Q: A tyrosine on one of the target's helices meets several binder side chains at once. The target is a Type I restriction enzyme HsdR N-terminal domain-containing protein from a Bacteroidales bacterium: MQAKQGLEMSQIFDPIRKKYVARTPEEEVRQYIISLLLEKLLIPSSHIAVEQGFKYNDLQYRADIVVYDSHLTPVMLVECKAPSVSLSDSVIEQVVRYNFVLKVAYIMISNGNKTYLCKWNPQEEKYIFADDIPTYEQLNAQ

The starting minibinder has 66 residues: MTLREKAEKFAKKVAEENNGDIEPRVRINEWLFKKGGEEVVVYYLNKKTKKEEMLFFTKEEVEKAQ

Modelled complex:
């Protein structure tokens, strides 16, 4: 008899999309990151998009999570992986290279056990590891 | 004791202090940046609100609570 326990095992609430979604290992990571963005980085929920497509230079892009600054410009892209996915240097490089044309200030990659944060370095024209985790105030000063 | 074991004991104290369930969950996430380190996340079900809550701690906070 597991109907009620199945709800907690089969679904998880998404406060951005305001609905319950399937609880997969990757979704648990996504929801962990969403909570971190809201509670630790103090990003308003209205400035976070989840699994939403957007256009840039006539190309269609889709990021797991997009953070917008106060002018509604994308300032951080987040890629979430299931914990079983190892985050090798080549995986990180592929994610960064795929998003390179967008030149957002930050790219975050996480499997819930390890989280990489990359910041655009205009002098070297590449992403480098960030010095620390930005708050929303710091993201708006970009 | 490993950080996982310390974090699990710490999580029970956190849950007790926050009206949480007796079997809280722990995530340990390693941030990779120049000041990298482990972040300990405690999940518990709040008995009053009936919502899962999440609290963030540093490795140092968990170890000092031992």
């Amino acid at each position: 008899m597991q109907a009620k326990q199945g709800l907690e095992m089969s679904q998880i609430f998404d406060p951005i999309r305001k609905k319950y979604v399937a609880r997969t290992p990757e979704e648990e990571v996504r929801q962990y990151i969403i909570s971190l963005l809201l509670e630790k980085l103090l990003i308003p929920s209205s400035h976070i998009a989840v699994e939403q497509g957007f256009k840039y230079n006539d190309l269609q892009y889709r990021a797991d999570i997009v953070v917008y600054d106060s002018h509604l410009t994308p300032v951080m892209l987040v890629e979430c992986k299931a914990p079983s996915v190892s985050l090798s240097d080549s995986v990180i490089e592929q994610v960064v290279r795929y998003n390179f044309v967008l030149k957002v200030a930050y790219i975050m990659i996480s499997n819930g056990n390890k989280t990489y944060l990359c910041k655009w370095n205009p002098q070297e024209e590449k992403y480098i590891f960030a010095d620390d985790i930005p708050t929303y105030e710091q993201l708006n000063a970009q | 004791m490993t950080l996982r074991e310390k974090a699990e004991k710490f999580a029970k104290k956190v849950a007790e202090e926050n009206n949480g369930d007796i079997e809280p969950r722990v995530r340990i996430n390693e941030w990779l940046f120049k000041k990298g380190g482990e972040e300990v996340v405690v999940y518990y079900l709040n008995k009053k609100t009936k919502k899962e809550e999440m609290l963030f701690f540093t490795k140092e906070e968990v170890e000092k609570a031992q």

How do they fit together?

A: That tyrosine, target Y32, touches binder R27 and N29 on strand 1, E39 and V41 on strand 2, and M54 and F56 on strand 3. Binder E30 and L32 pair their backbone with the target's around T115, while binder W31 lies against target L36, M108, T115 and I133.

All structures and outcomes here are computed, not measured. Each trial makes replacements in the reference, the best binder so far. The contact partners named belong to the target.

Q: What happens with N29->W + Y43->G + M54->W?

A: The modelled interface deteriorates sharply. N29 hydrogen-bonds to Y32, T115 and the K114 backbone, Y43 grazes Y32, and M54 rests on Y32 and S35. The variant cannot be placed reliably. Two tryptophans may crowd Y32, and glycine may weaken strand 2.

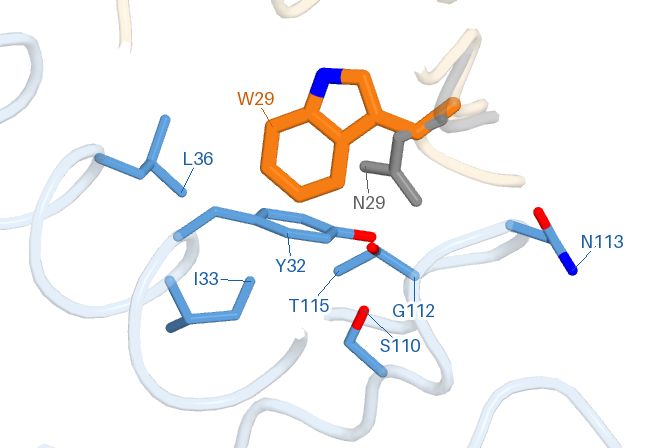
Binder N29->W, with the old side chain gray and the new one orange, sits among blue target residues including Y32, G112 and T115. The close-ups each come from a single predicted structure, whose polar contacts are dashed; the text counts only contacts that most of the models share.

Q: And N29->M alone?

A: Predicted binding is reduced, with no dependable pose. Methionine cannot reproduce asparagine's hydrogen bonds, which may matter in this version of the binder.

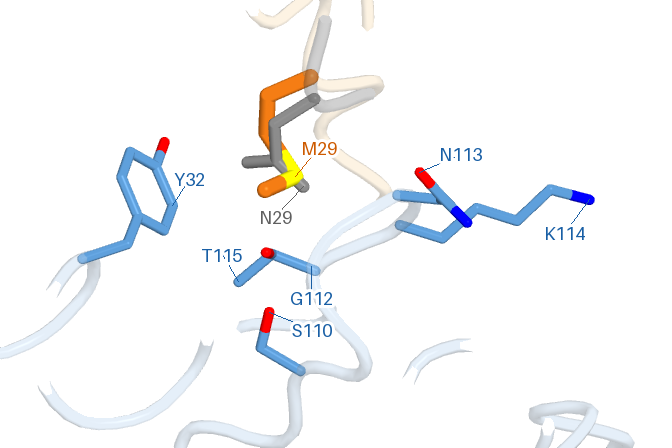
Binder N29->M is shown with target Y32, K114 and T115.

Q: What does L32->V do in the loop after strand 1?

A: It is predicted to boost binding and becomes the reference. Valine keeps the backbone bond to T115 and the packing against Y116, and adds K114, although binder K34 loses its A130 backbone bond and D131 packing. The shorter side chain may sit more neatly on the target strand.

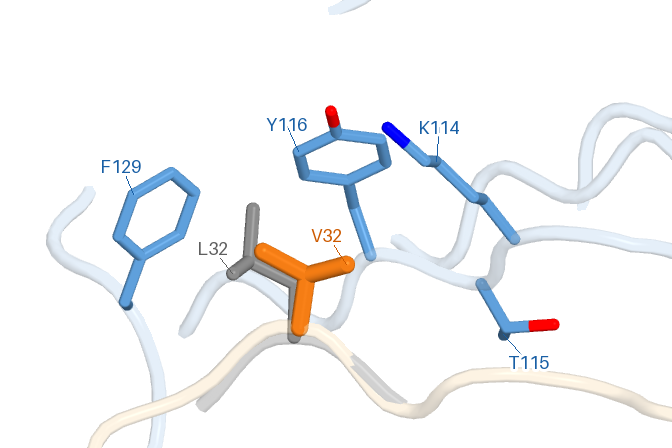
Binder L32->V appears beside target K114, T115 and Y116.

Q: How does I28->L + F33->I fare?

A: It scores far below the reference. Position 28 only brushes G112 and N113 either way, but isoleucine trades F33's packing on D131, D132 and I133 for glancing contacts, and the binder shifts. Losing the loop's ring is a plausible cause, though it is not isolated.

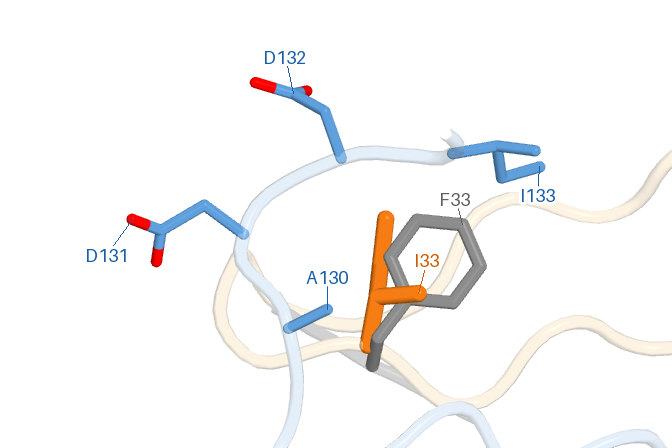
Binder F33->I faces target D131, D132 and I133.

Q: What about E30->R?

A: Predicted binding is essentially unchanged, so E30 stays. The backbone bonds to N113 and T115 persist, and arginine's positive charge near K114 appears tolerated.

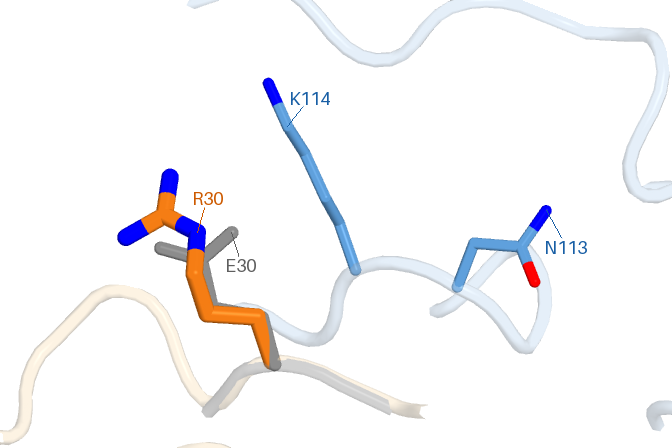
Binder E30->R is drawn with target N113 and K114.

Q: And R25->F + V32->I?

A: The pair is expected to hurt. Phenylalanine removes a like charge near R23 but finds no lasting partner. Isoleucine keeps Y116 while moving its packing from K114 to T115. Either replacement could be responsible.

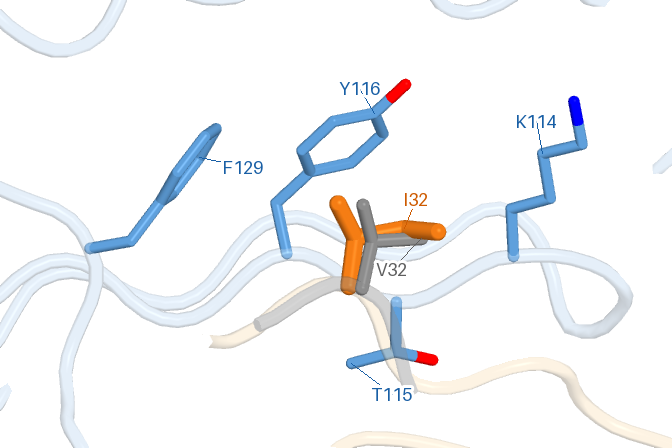
Binder V32->I lies near target K114, T115, Y116 and F129.

Q: What comes of V41->F + E52->P?

A: Predicted binding falls steeply, and no trustworthy pose emerges. In the reference, V41 touches Y32 and E52 forms a salt bridge with R23. Phenylalanine may crowd the tyrosine, while proline removes the charge and could distort strand 3.

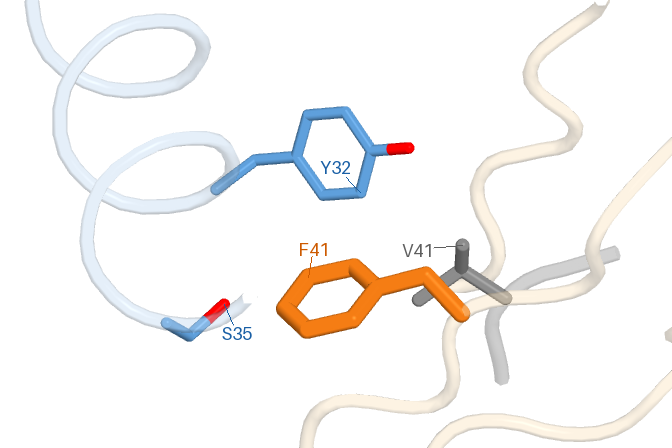
Binder V41->F is shown beside target Y32 and S35.

Q: What does the charge reversal E39->K do?

A: It is predicted to diminish binding greatly. E39 hydrogen-bonds to Y32 and forms a salt bridge with K40. Lysine would bring positive charge toward K40, which may explain why the variant has no reliable placement.

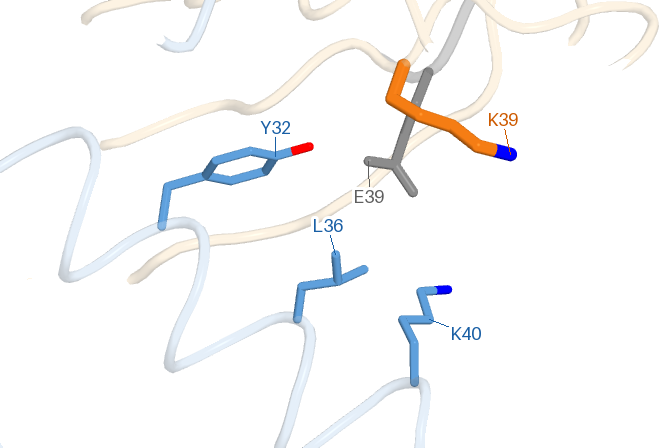
Binder E39->K appears with target Y32, L36 and K40.

Q: How about V32->I by itself?

A: It scores below the reference. Packing again moves from K114 to T115, and although binder K34 regains its A130 bond and D131 packing, the extra carbon seems to fit less well.

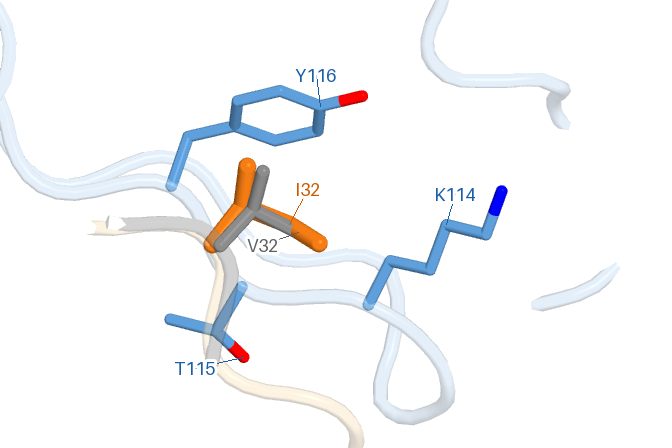
Binder V32->I sits by target K114, T115 and Y116.

Q: And R27->F + E39->M + Y43->V?

A: The modelled interface deteriorates severely, leaving the pose uncertain. The new side chains cannot supply R27's hydrogen bond to the G112 backbone or E39's polar links to Y32 and K40. Those losses may matter more than Y43's faint touch on Y32, but the trial cannot separate them.

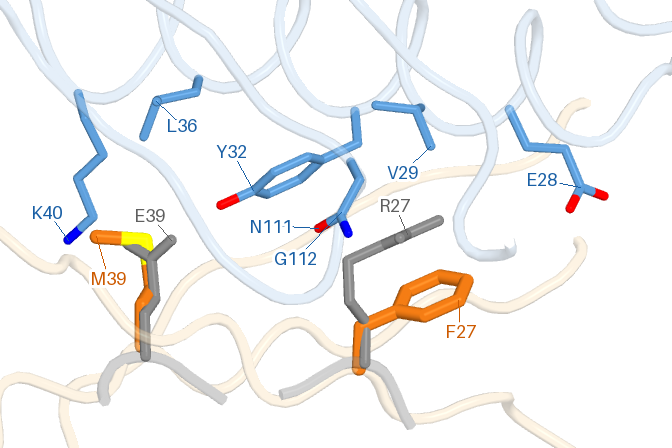
Binder E39->M + R27->F is drawn with target Y32, K40 and G112.

Q: What does E30->A give?

A: Predicted binding is reduced. The backbone bonds to N113 and T115 remain, and binder K34 gains packing on D131, so the contacts do not explain the decline.

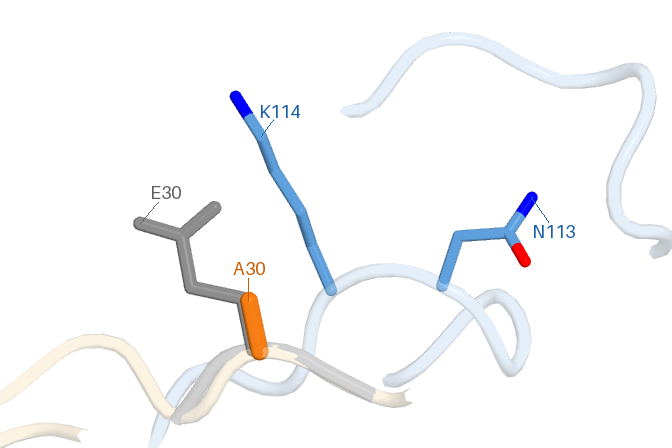
Binder E30->A lies beside target N113 and K114.

Q: How does V32->F compare?

A: It is expected to hurt. Phenylalanine retains valine's packing on K114 and Y116 and its backbone bond to T115, so no lost contact accounts for this. Since leucine and isoleucine also trail valine, size may be the issue.

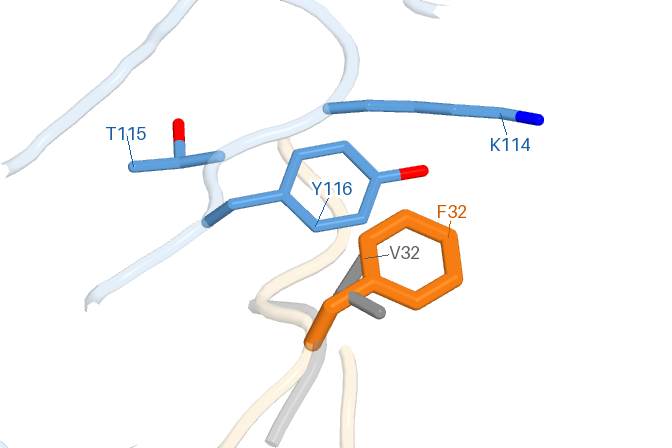
Binder V32->F faces target K114, T115 and Y116.

Q: What happens with F33->H + L45->R?

A: The modelled interface improves greatly, and both replacements enter the reference. Where phenylalanine lies against D131, D132 and I133, histidine hydrogen-bonds to D89 and packs against D89, Y116 and F129. Binder K34 also picks up packing on D131. A polar ring plausibly suits this mix of acid and aromatics. Position 45, on strand 2, has no persistent target contact before or after, but an indirect contribution remains possible.

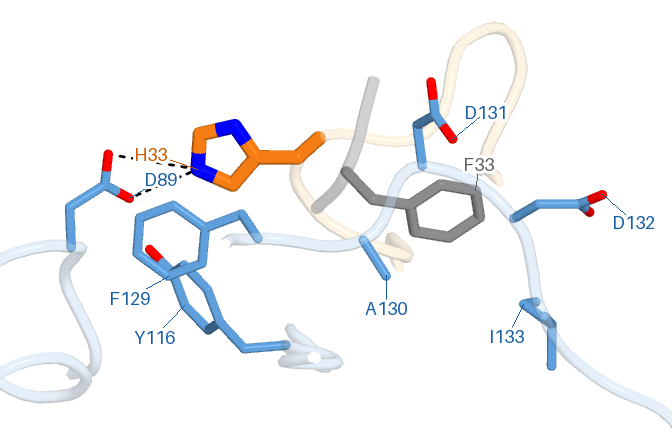
Binder F33->H is shown among target D89, Y116, F129 and D131.

Q: And N29->M on this reference?

A: It scores about level and is not kept. Methionine gives up hydrogen bonds to Y32 and T115 but spreads across Y32, G112, N113 and T115. Its earlier penalty is absent, perhaps because the binder is now better anchored elsewhere.

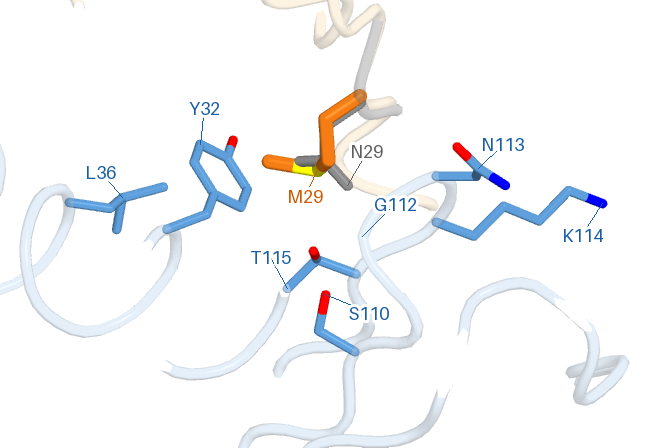
Binder N29->M appears with target Y32, G112, N113 and T115.

Q: What about N29->M + V41->A + F56->L?

A: Predicted binding is improved, making this the reference. M29 packs as in the previous trial, A41 still touches Y32, and L56 keeps phenylalanine's partners, target Y32, S35, L36, E39 and K40. Binder K51 gains a hydrogen bond to Y20, while binder W31 loses L36, M54 loses S35, and E39 loses its bond to Y32. Since methionine alone is neutral, the smaller side chains may let the sheet settle around Y32, though their separate roles are unknown.

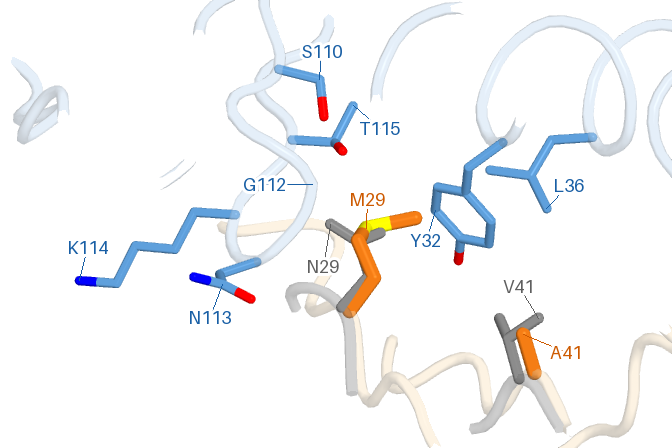
Binder N29->M + V41->A is drawn near target Y32, L36 and T115.

Q: How does R27->S + E30->Q + E52->I fare?

A: It scores far below the reference, without a credible pose. Serine is probably too short to match R27's reach to Y32 and the G112 backbone, and isoleucine cannot keep E52's salt bridge to R23. Glutamine could in principle preserve E30's backbone bonds.

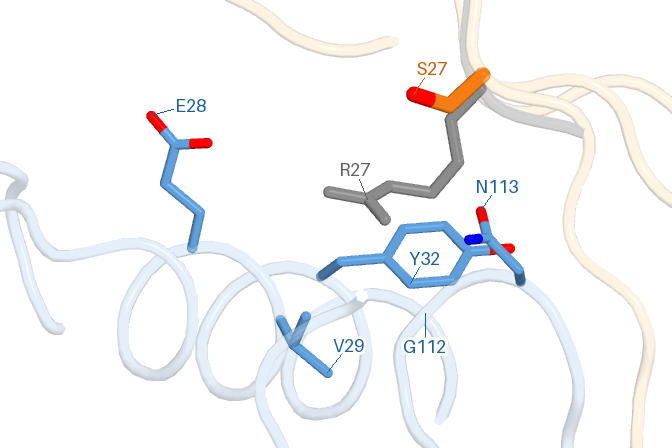
Binder R27->S, laid onto the earlier design's pose, is shown with target E28, Y32 and G112.

Q: And V32->G + K34->R + E52->L?

A: Predicted binding is much reduced, and the binder's placement is unresolved. Glycine removes the side chain lying on K114 and Y116 and may loosen the loop. Arginine could disturb K34's fit against D131 and I133, and leucine forfeits the R23 salt bridge. No single cause is established.

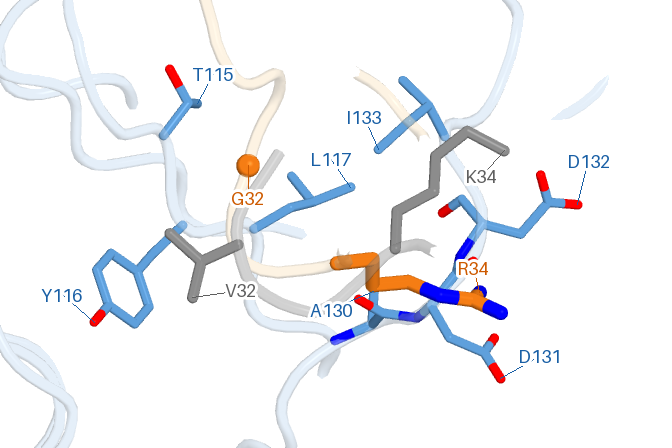
Binder V32->G + K34->R, laid onto the earlier design's pose, appears with target Y116, D131 and I133.

Q: Which design is best overall?

A: The one carrying N29->M + L32->V + F33->H + V41->A + L45->R + F56->L scores far above the start, with a confidently predicted interface: MTLREKAEKFAKKVAEENNGDIEPRVRIMEWVHKKGGEEVAVYYRNKKTKKEEMLLFTKEEVEKAQ

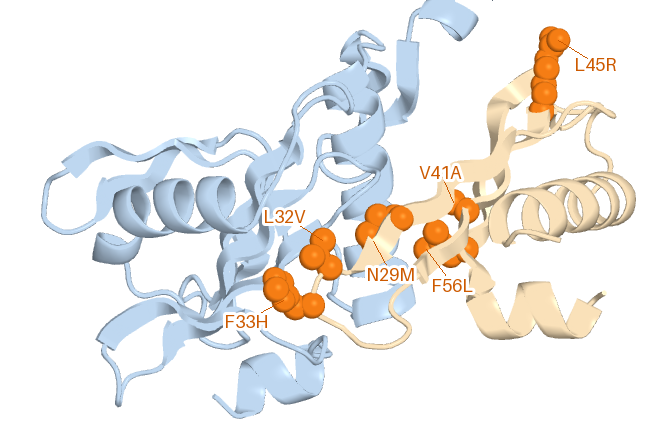
The final complex has the target in pale blue and the binder in pale orange, with changed side chains as orange spheres.

Q: What does this target want from a binder?

A: The predictions favor backbone pairing from binder positions 30 and 32 to target N113 and T115, with W31 covering target M108 and I133. They prefer glutamate or arginine to alanine at 30, and valine to larger side chains at 32. At 33 they favor histidine reaching target D89, seen only together with R45.

Around target Y32, they favor binder M29 combined with the smaller A41 and L56. The best design also keeps binder R27 for the target's G112 backbone, and acids at 39 and 52 for target K40 and R23. The predictions argue against lysine at 39 and, from combined replacements only, against removing R27 or E52, putting isoleucine at 33, or adding large rings at 29, 41 and 54.